User: A phenylalanine sits among valines and basic residues at this site on a DUF7793 domain-containing protein from Maribellus. How does my minibinder meet it?

Target: MKEQIKISKISENEYLVGNNITSLMNPNTILVEAVGDQTDELALALKKVCEQLAAPVTGKINYLIDLNRCGKNSKKARATWIEMNSQERTSFVALYGLHPVAKVLATFIMGASGKKNFRFFNRREEALVWLTQMNGTINND

Starting binder: SKKKKKLLKKLEKKMEKKMNEYEKVEEKLEKNPNASKKERKKWEKQIKKIQEQKLDLVDQYWEQKE

Co-folded model of the target and the binder:
């Protein structure tokens, strides 16, 4: 039986996908605050919402992922994260969290996707500094 | 429960140990770009194995926490 995922539009640039808070930050970064268990259907719904948020953006998309309240990730959810990272539009992905589980998950997804665009941090501030640095490196105009 | 909490803490410790092992092998790859083909393949194989072990520990952690 398929799980039903509640998607709530909070604003033009912000959705609740189940308990996940998903928003587009200016200019090209999608923030995901992962809350609770990430199931098969939840991950697919989140991927779709991220694609919708990215649709009006010109160029590539960065991600900022808060793993502090993230629960268990299903095998399909992990595969979905790898697929999202592998997309041509996906630029830099910064993830953060204080629990060892967050770091293990983040580094697994990075290794499995074959891209070196991932970096894990303990705190949000470090992740934001890194994303700013990476954007400056690409956008020297 | 106390027993469950103790087991979860043991799994967290095992995760930290595996992350330390992972980082040490990753450092060898990064610091030795001119290492022999045989050495690089050995370290890449170690990385793949450690990654699988890390994920298995995470699966065990969530199974116990449930």
């Amino acid at each position: 039986m398929k799980e039903q995922i509640k998607i709530s539009k909070i604003s033009e640039n912000e959705y609740l996908v189940g308990n996940n808070i998903t928003s587009l930050m200016n200019p090209n970064t999608i923030l995901v605050e992962a809350v609770g268990d990430q199931t098969d259907e939840l991950a697919l719904a989140l991927k779709k919402v991220c694609e919708q948020l990215a649709a009006p953006v010109t160029g590539k998309i960065n991600y900022l992922i808060d793993l502090n309240r993230c629960g268990k990730n299903s095998k399909k959810a992990r595969a979905t994260w790898i697929e999202m990272n592998s997309q041509e539009r996906t630029s830099f992905v910064a993830l953060y969290g204080l629990h060892p589980v967050a770091k293990v998950l983040a580094t697994f997804i990075m290794g499995a996707s074959g891209k070196k665009n991932f970096r894990f941090f303990n705190r949000r501030e470090e992740a934001l500094v890194w994303l700013t640095q990476m954007n400056g490196t690409i956008n020297n105009d | 429960s106390k027993k469950k909490k103790k087991l979860l803490k043991k799994l967290e410790k095992k995760m930290e140990k595996k992350m330390n092992e992972y980082e040490k092998v990753e450092e060898k790859l990064e610091k030795n770009p001119n290492a022999s083909k045989k050495e690089r393949k050995k370290w890449e194989k170690q990385i793949k194995k450690i990654q699988e072990q890390k994920l298995d520990l995470v699966d065990q952690y969530w199974e116990q926490k449930e």

Reply: Its two helices cover the target's H99 to F108 stretch, with salt bridges to target K103 and R78. All structures and binding outcomes here are computed, not measured. Each step mutates the template, meaning the best binder so far.

User: What does E16→V/E23→Y/W62→Q/E66→Y do?

Reply: It is predicted to bind far worse. In the template, E16 touches target P100, E23 pairs with target K103, and W62 covers target G71, K72 and V101. Losing that charge and ring may outweigh removing E66's repulsion with target D37, but the variant has no reliable pose.

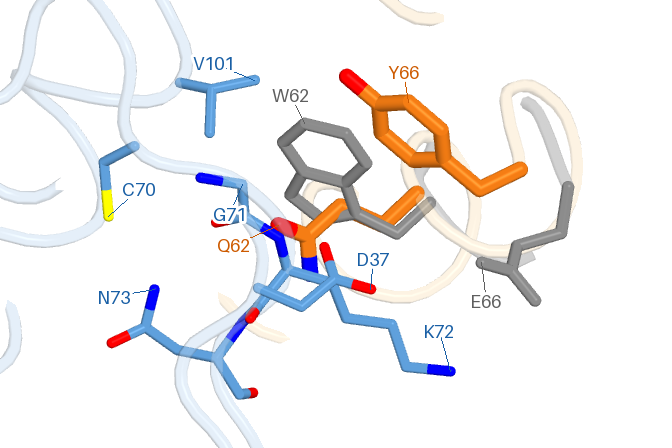
W62→Q/E66→Y overlaid on the template's pose near target D37, K72 and V101, with old side chains gray, new ones orange and target residues blue. These views use one predicted model apiece and draw its polar contacts as dashes; only those that persist from model to model count as bonds in the text.

User: And E16→Q/E23→N/D59→E/Y61→F?

Reply: This is expected to reduce affinity sharply. N23 lacks the charge for target K103, F61 lacks the hydroxyl for target H99, and E59 lengthens the acid paired with target R78. Polar pairing may suffer, though the binder's placement is uncertain.

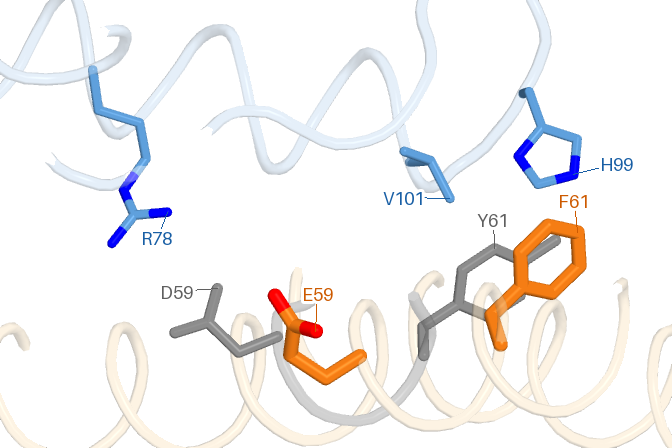
Y61→F and D59→E beside target R78, H99 and V101.

User: What about M15→Y/E63→Q?

Reply: Predicted binding is much worse, with no dependable pose. M15 lies against target P100, V101 and V104, while E63 has no lasting partner, so I suspect a rigid ring fits poorly where flexible methionine sits.

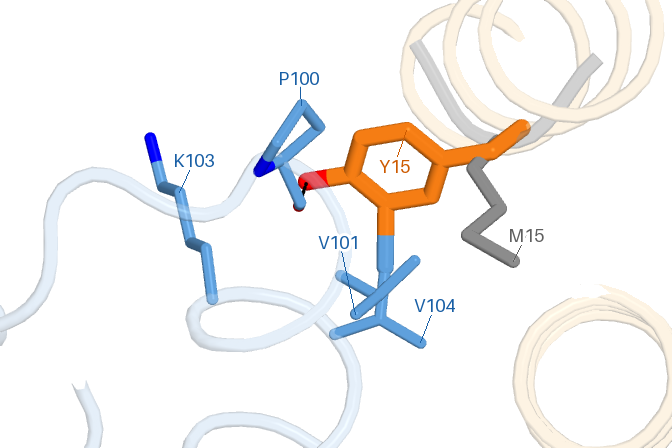
M15→Y beside target P100, V101 and V104.

User: How does Q51→T/K54→A/L55→G/Y61→V fare?

Reply: It is expected to reduce affinity greatly. Template residues Q51 and K54 hydrogen-bond to target T107, L55 rests on target R78 and F108, and Y61 bonds to target H99. Shrinking all four probably strips much of that surface, and glycine may loosen the helix. No clear pose emerges.

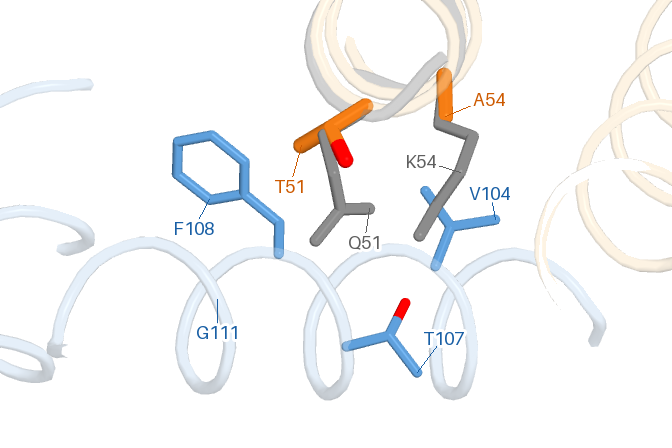
Q51→T/K54→A on the template's pose, near target V104, T107 and F108.

User: And K54→Y/D59→I?

Reply: The pair is predicted to bind far worse and cannot be placed reliably. Tyrosine may not reproduce K54's fit along target V104 and its bond to target T107, and isoleucine cannot form D59's salt bridge with target R78.

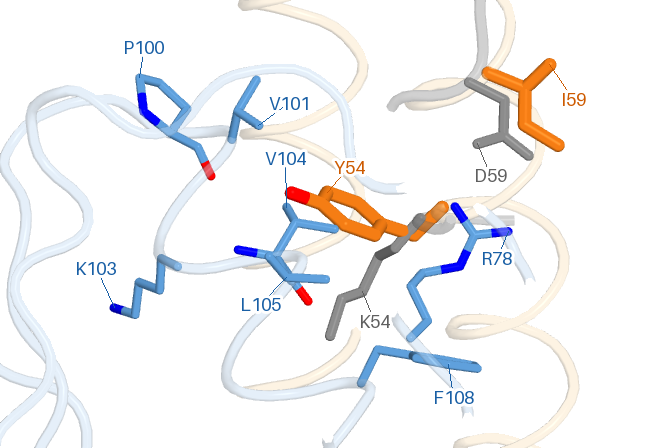
K54→Y/D59→I on the template's pose, near target R78, V104 and F108.

User: What comes of M19→E/W62→Y?

Reply: This step is expected to enhance affinity, and it becomes the template. M19 touches target K103 and V104; E19 keeps the former and hydrogen-bonds to target T107. Y62 retains tryptophan's packing partners while bonding to the backbone of target C70 and G71, a loop where backbone groups can be free to pair. Either mutation could supply the gain.

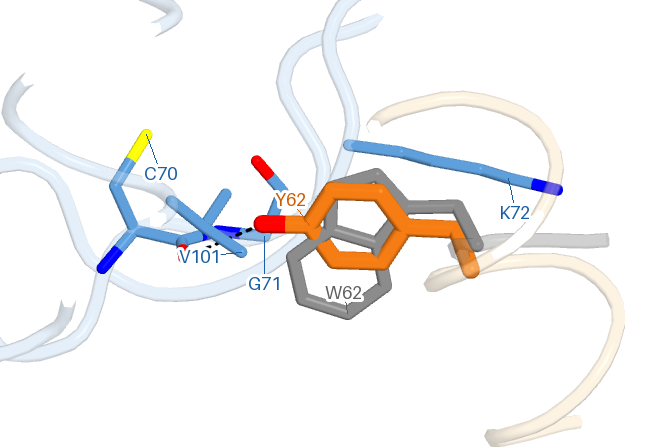
W62→Y beside target C70, G71, K72 and V101.

User: From there, K24→E/K49→E/Q51→D/L55→V?

Reply: Much worse binding is predicted. V55 keeps target F108 but loses leucine's contact with target R78. Position 51 still touches F108, binder K54 joins it, and positions 24 and 49 have no steady partners. These small shifts hardly explain so large a drop.

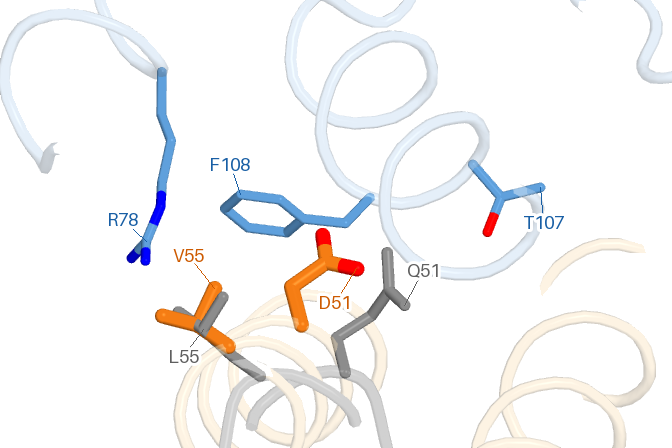
L55→V and Q51→D beside target R78, T107 and F108.

User: What about E26→D/E66→L?

Reply: It is expected to reduce affinity markedly, for reasons the contacts do not reveal. D26 preserves the salt bridge to target K116, and position 66 has no steady contact before or after.

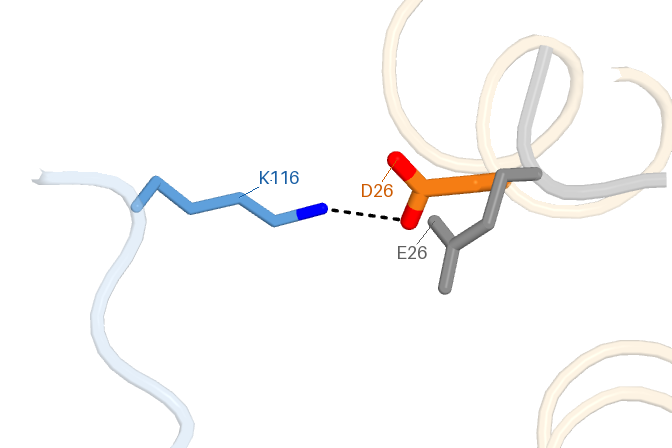
E26→D beside target K116.

User: And K3→E/E23→L/K54→V/Y61→W?

Reply: That variant is predicted to bind worse. L23 loses the salt bridge to target K103, V54 trades target V104 and T107 for F108, and both W61 and the unchanged E12 lose target H99. Binder Y22 gains packing on F108, apparently too little to offset the lost polar bonds. Position 3 stays out of contact.

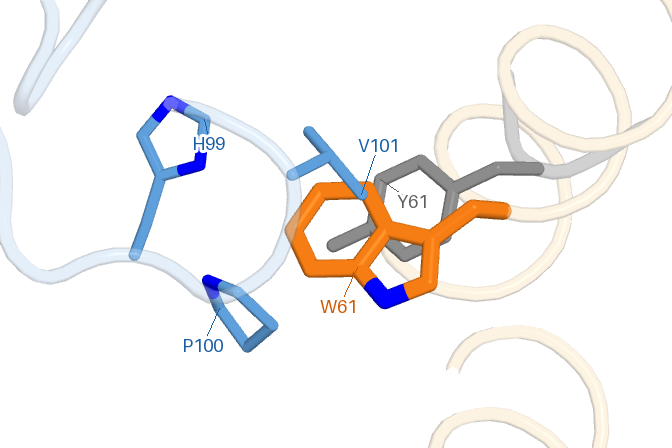
Y61→W beside target H99, P100 and V101.

User: How about M15→L/V58→A?

Reply: These mutations are expected to reduce affinity. L15 holds target V101 and V104 but lets go of P100, while A58 leaves V104 and only grazes V101. Thinner coverage of this hydrophobic patch is a plausible cause.

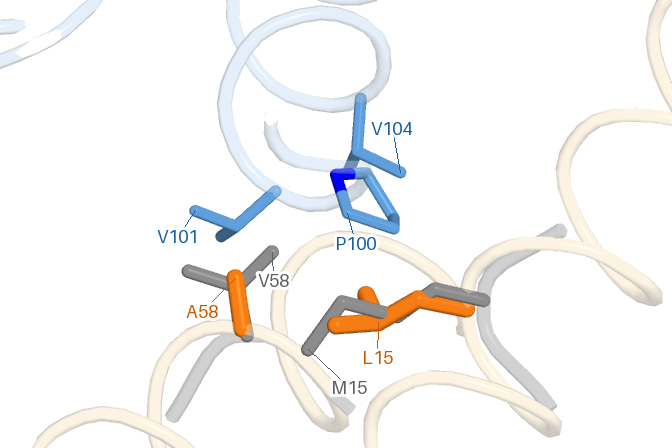
M15→L/V58→A beside target P100, V101 and V104.

User: What does V25→I/E26→M/L55→V/Y61→W do?

Reply: Predicted binding is worse. M26 gives up the salt bridge to target K116, V55 loses target R78, and W61 touches target H99 without tyrosine's hydrogen bond. Any of these may matter, whereas position 25 has no steady partner.

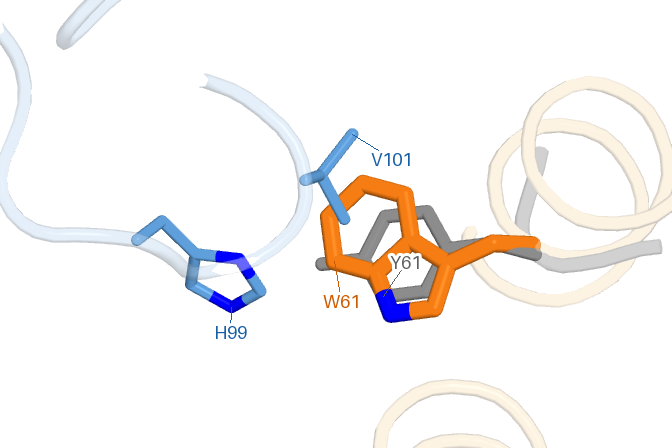
Y61→W beside target H99 and V101.

User: And E26→M/Q51→N?

Reply: It is predicted to bind worse. N51 still meets target F108, so the lost pairing of E26 with target K116 is the more visible suspect, though neither mutation is tested alone.

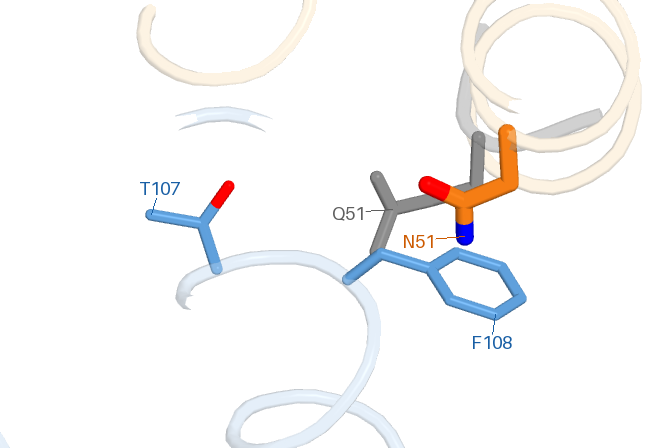
Q51→N beside target T107 and F108.

User: What about E19→I/L55→I/Y61→P/Y62→F?

Reply: This is expected to reduce affinity severely, and the pose is unresolved. It removes the groups through which E19, Y61 and Y62 bond to the target's T107, H99 and loop backbone, respectively. Proline probably also disrupts the second helix.

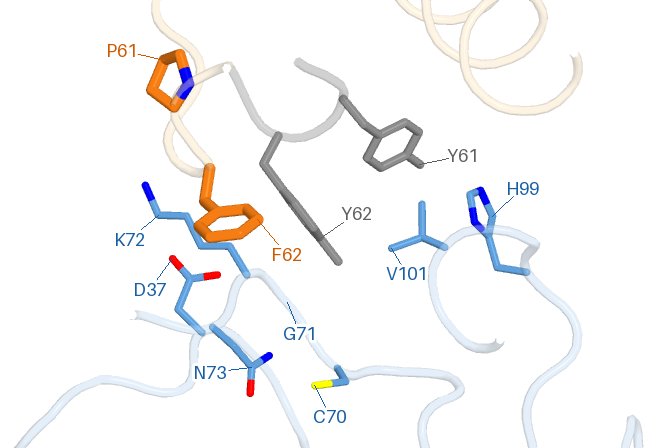
Y62→F and Y61→P on the template's pose, near target C70, G71 and H99.

User: How does M15→F/Y22→L/Y61→F/E66→R fare?

Reply: Far worse binding is predicted, without a trustworthy pose. A ring at 15 may again crowd target V101 and V104, and F61 lacks the hydroxyl for target H99. In the template, Y22 merely brushes target T107 and G111, and E66 has no steady partner.

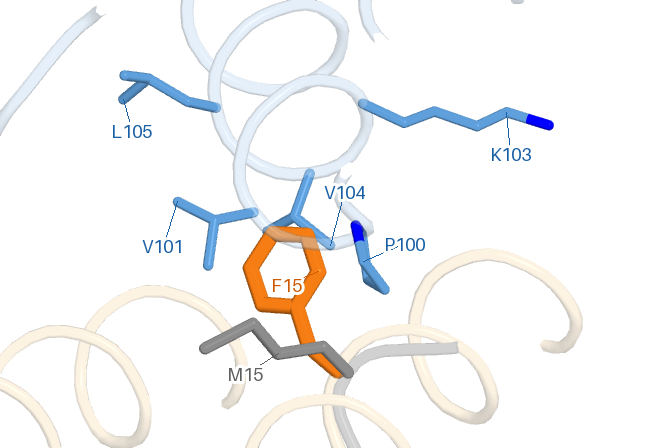
M15→F on the template's pose, near target P100, V101 and V104.

User: And E12→L/E23→L?

Reply: The two leucines are expected to reduce affinity greatly. L12 still lies against target H99 and P100 but loses the hydrogen bond to the histidine, and L23 drops the salt bridge to target K103. Binder E16 and E19 also lose packing, and a new bridge from binder E30 to target K116 seems not to compensate.

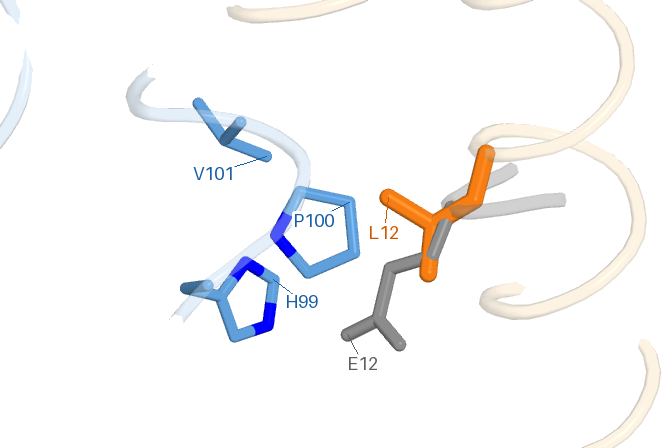
E12→L beside target H99, P100 and V101.

User: What comes of E16→D/E23→T/L55→I/V58→A?

Reply: It is predicted to bind better and becomes the template. D16 keeps target P100 and I55 keeps target R78 and F108, yet T23 loses the bridge to target K103 and A58 only skims target V101 and V104. The contacts do not explain the gain. They do suggest that the bridge is dispensable here, and that M15→L may have been the liability in the earlier step with V58→A.

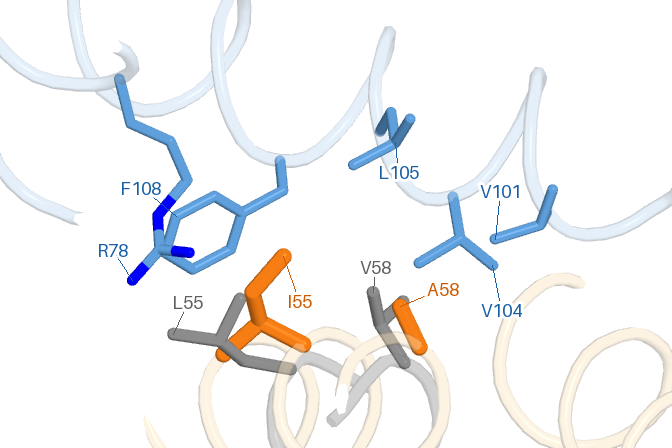
L55→I/V58→A beside target R78, V101, V104 and F108.

User: And E19→Y/Q51→E/I55→F/A58→G?

Reply: A large reduction in affinity is expected, with no settled pose. Rings may be too bulky where E19 meets target T107 and I55 meets target F108. E51 also lacks the amide that bonds to T107's backbone, and glycine may weaken the helix.

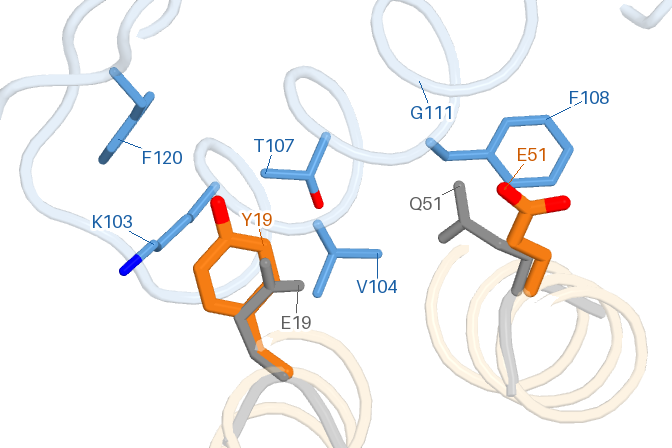
E19→Y/Q51→E on the template's pose, near target K103, T107 and F108.

User: Which design is best overall?

Reply: The one carrying M19→E/W62→Y and E16→D/E23→T/L55→I/V58→A. It is predicted to bind far better than the start, with a confidently modelled interface.

Final binder: SKKKKKLLKKLEKKMDKKENEYTKVEEKLEKNPNASKKERKKWEKQIKKIQEQKIDLADQYYEQKE

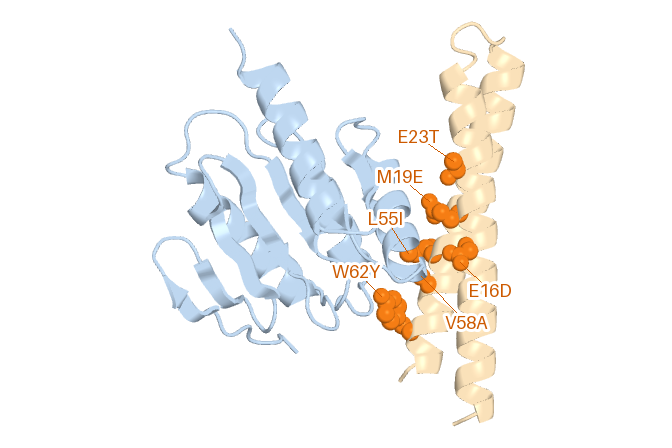
The final complex, with the target pale blue, the binder pale orange and side chains that differ from the start as orange spheres.

User: So what does this target want from a binder?

Reply: The predictions favor a hydrophobic center ringed by hydrogen bonds, although every step changes several residues, so individual preferences are inferred. At the center, flexible M15 covers target V101 and V104, and isoleucine or leucine at 55 spans target R78 and F108. Around them, E12 and Y61 bond to target H99, while E19, Q51 and K54 bond to target T107. Y62 reaches the backbone of target C70 and G71, and E26 pairs with target K116.

The predictions tolerate small residues at binder positions 23 and 58. They disfavor combinations that put rings at 15, shorten 55, replace Y61, swap E12 or E26 for nonpolar residues, or introduce glycine or proline into the second helix.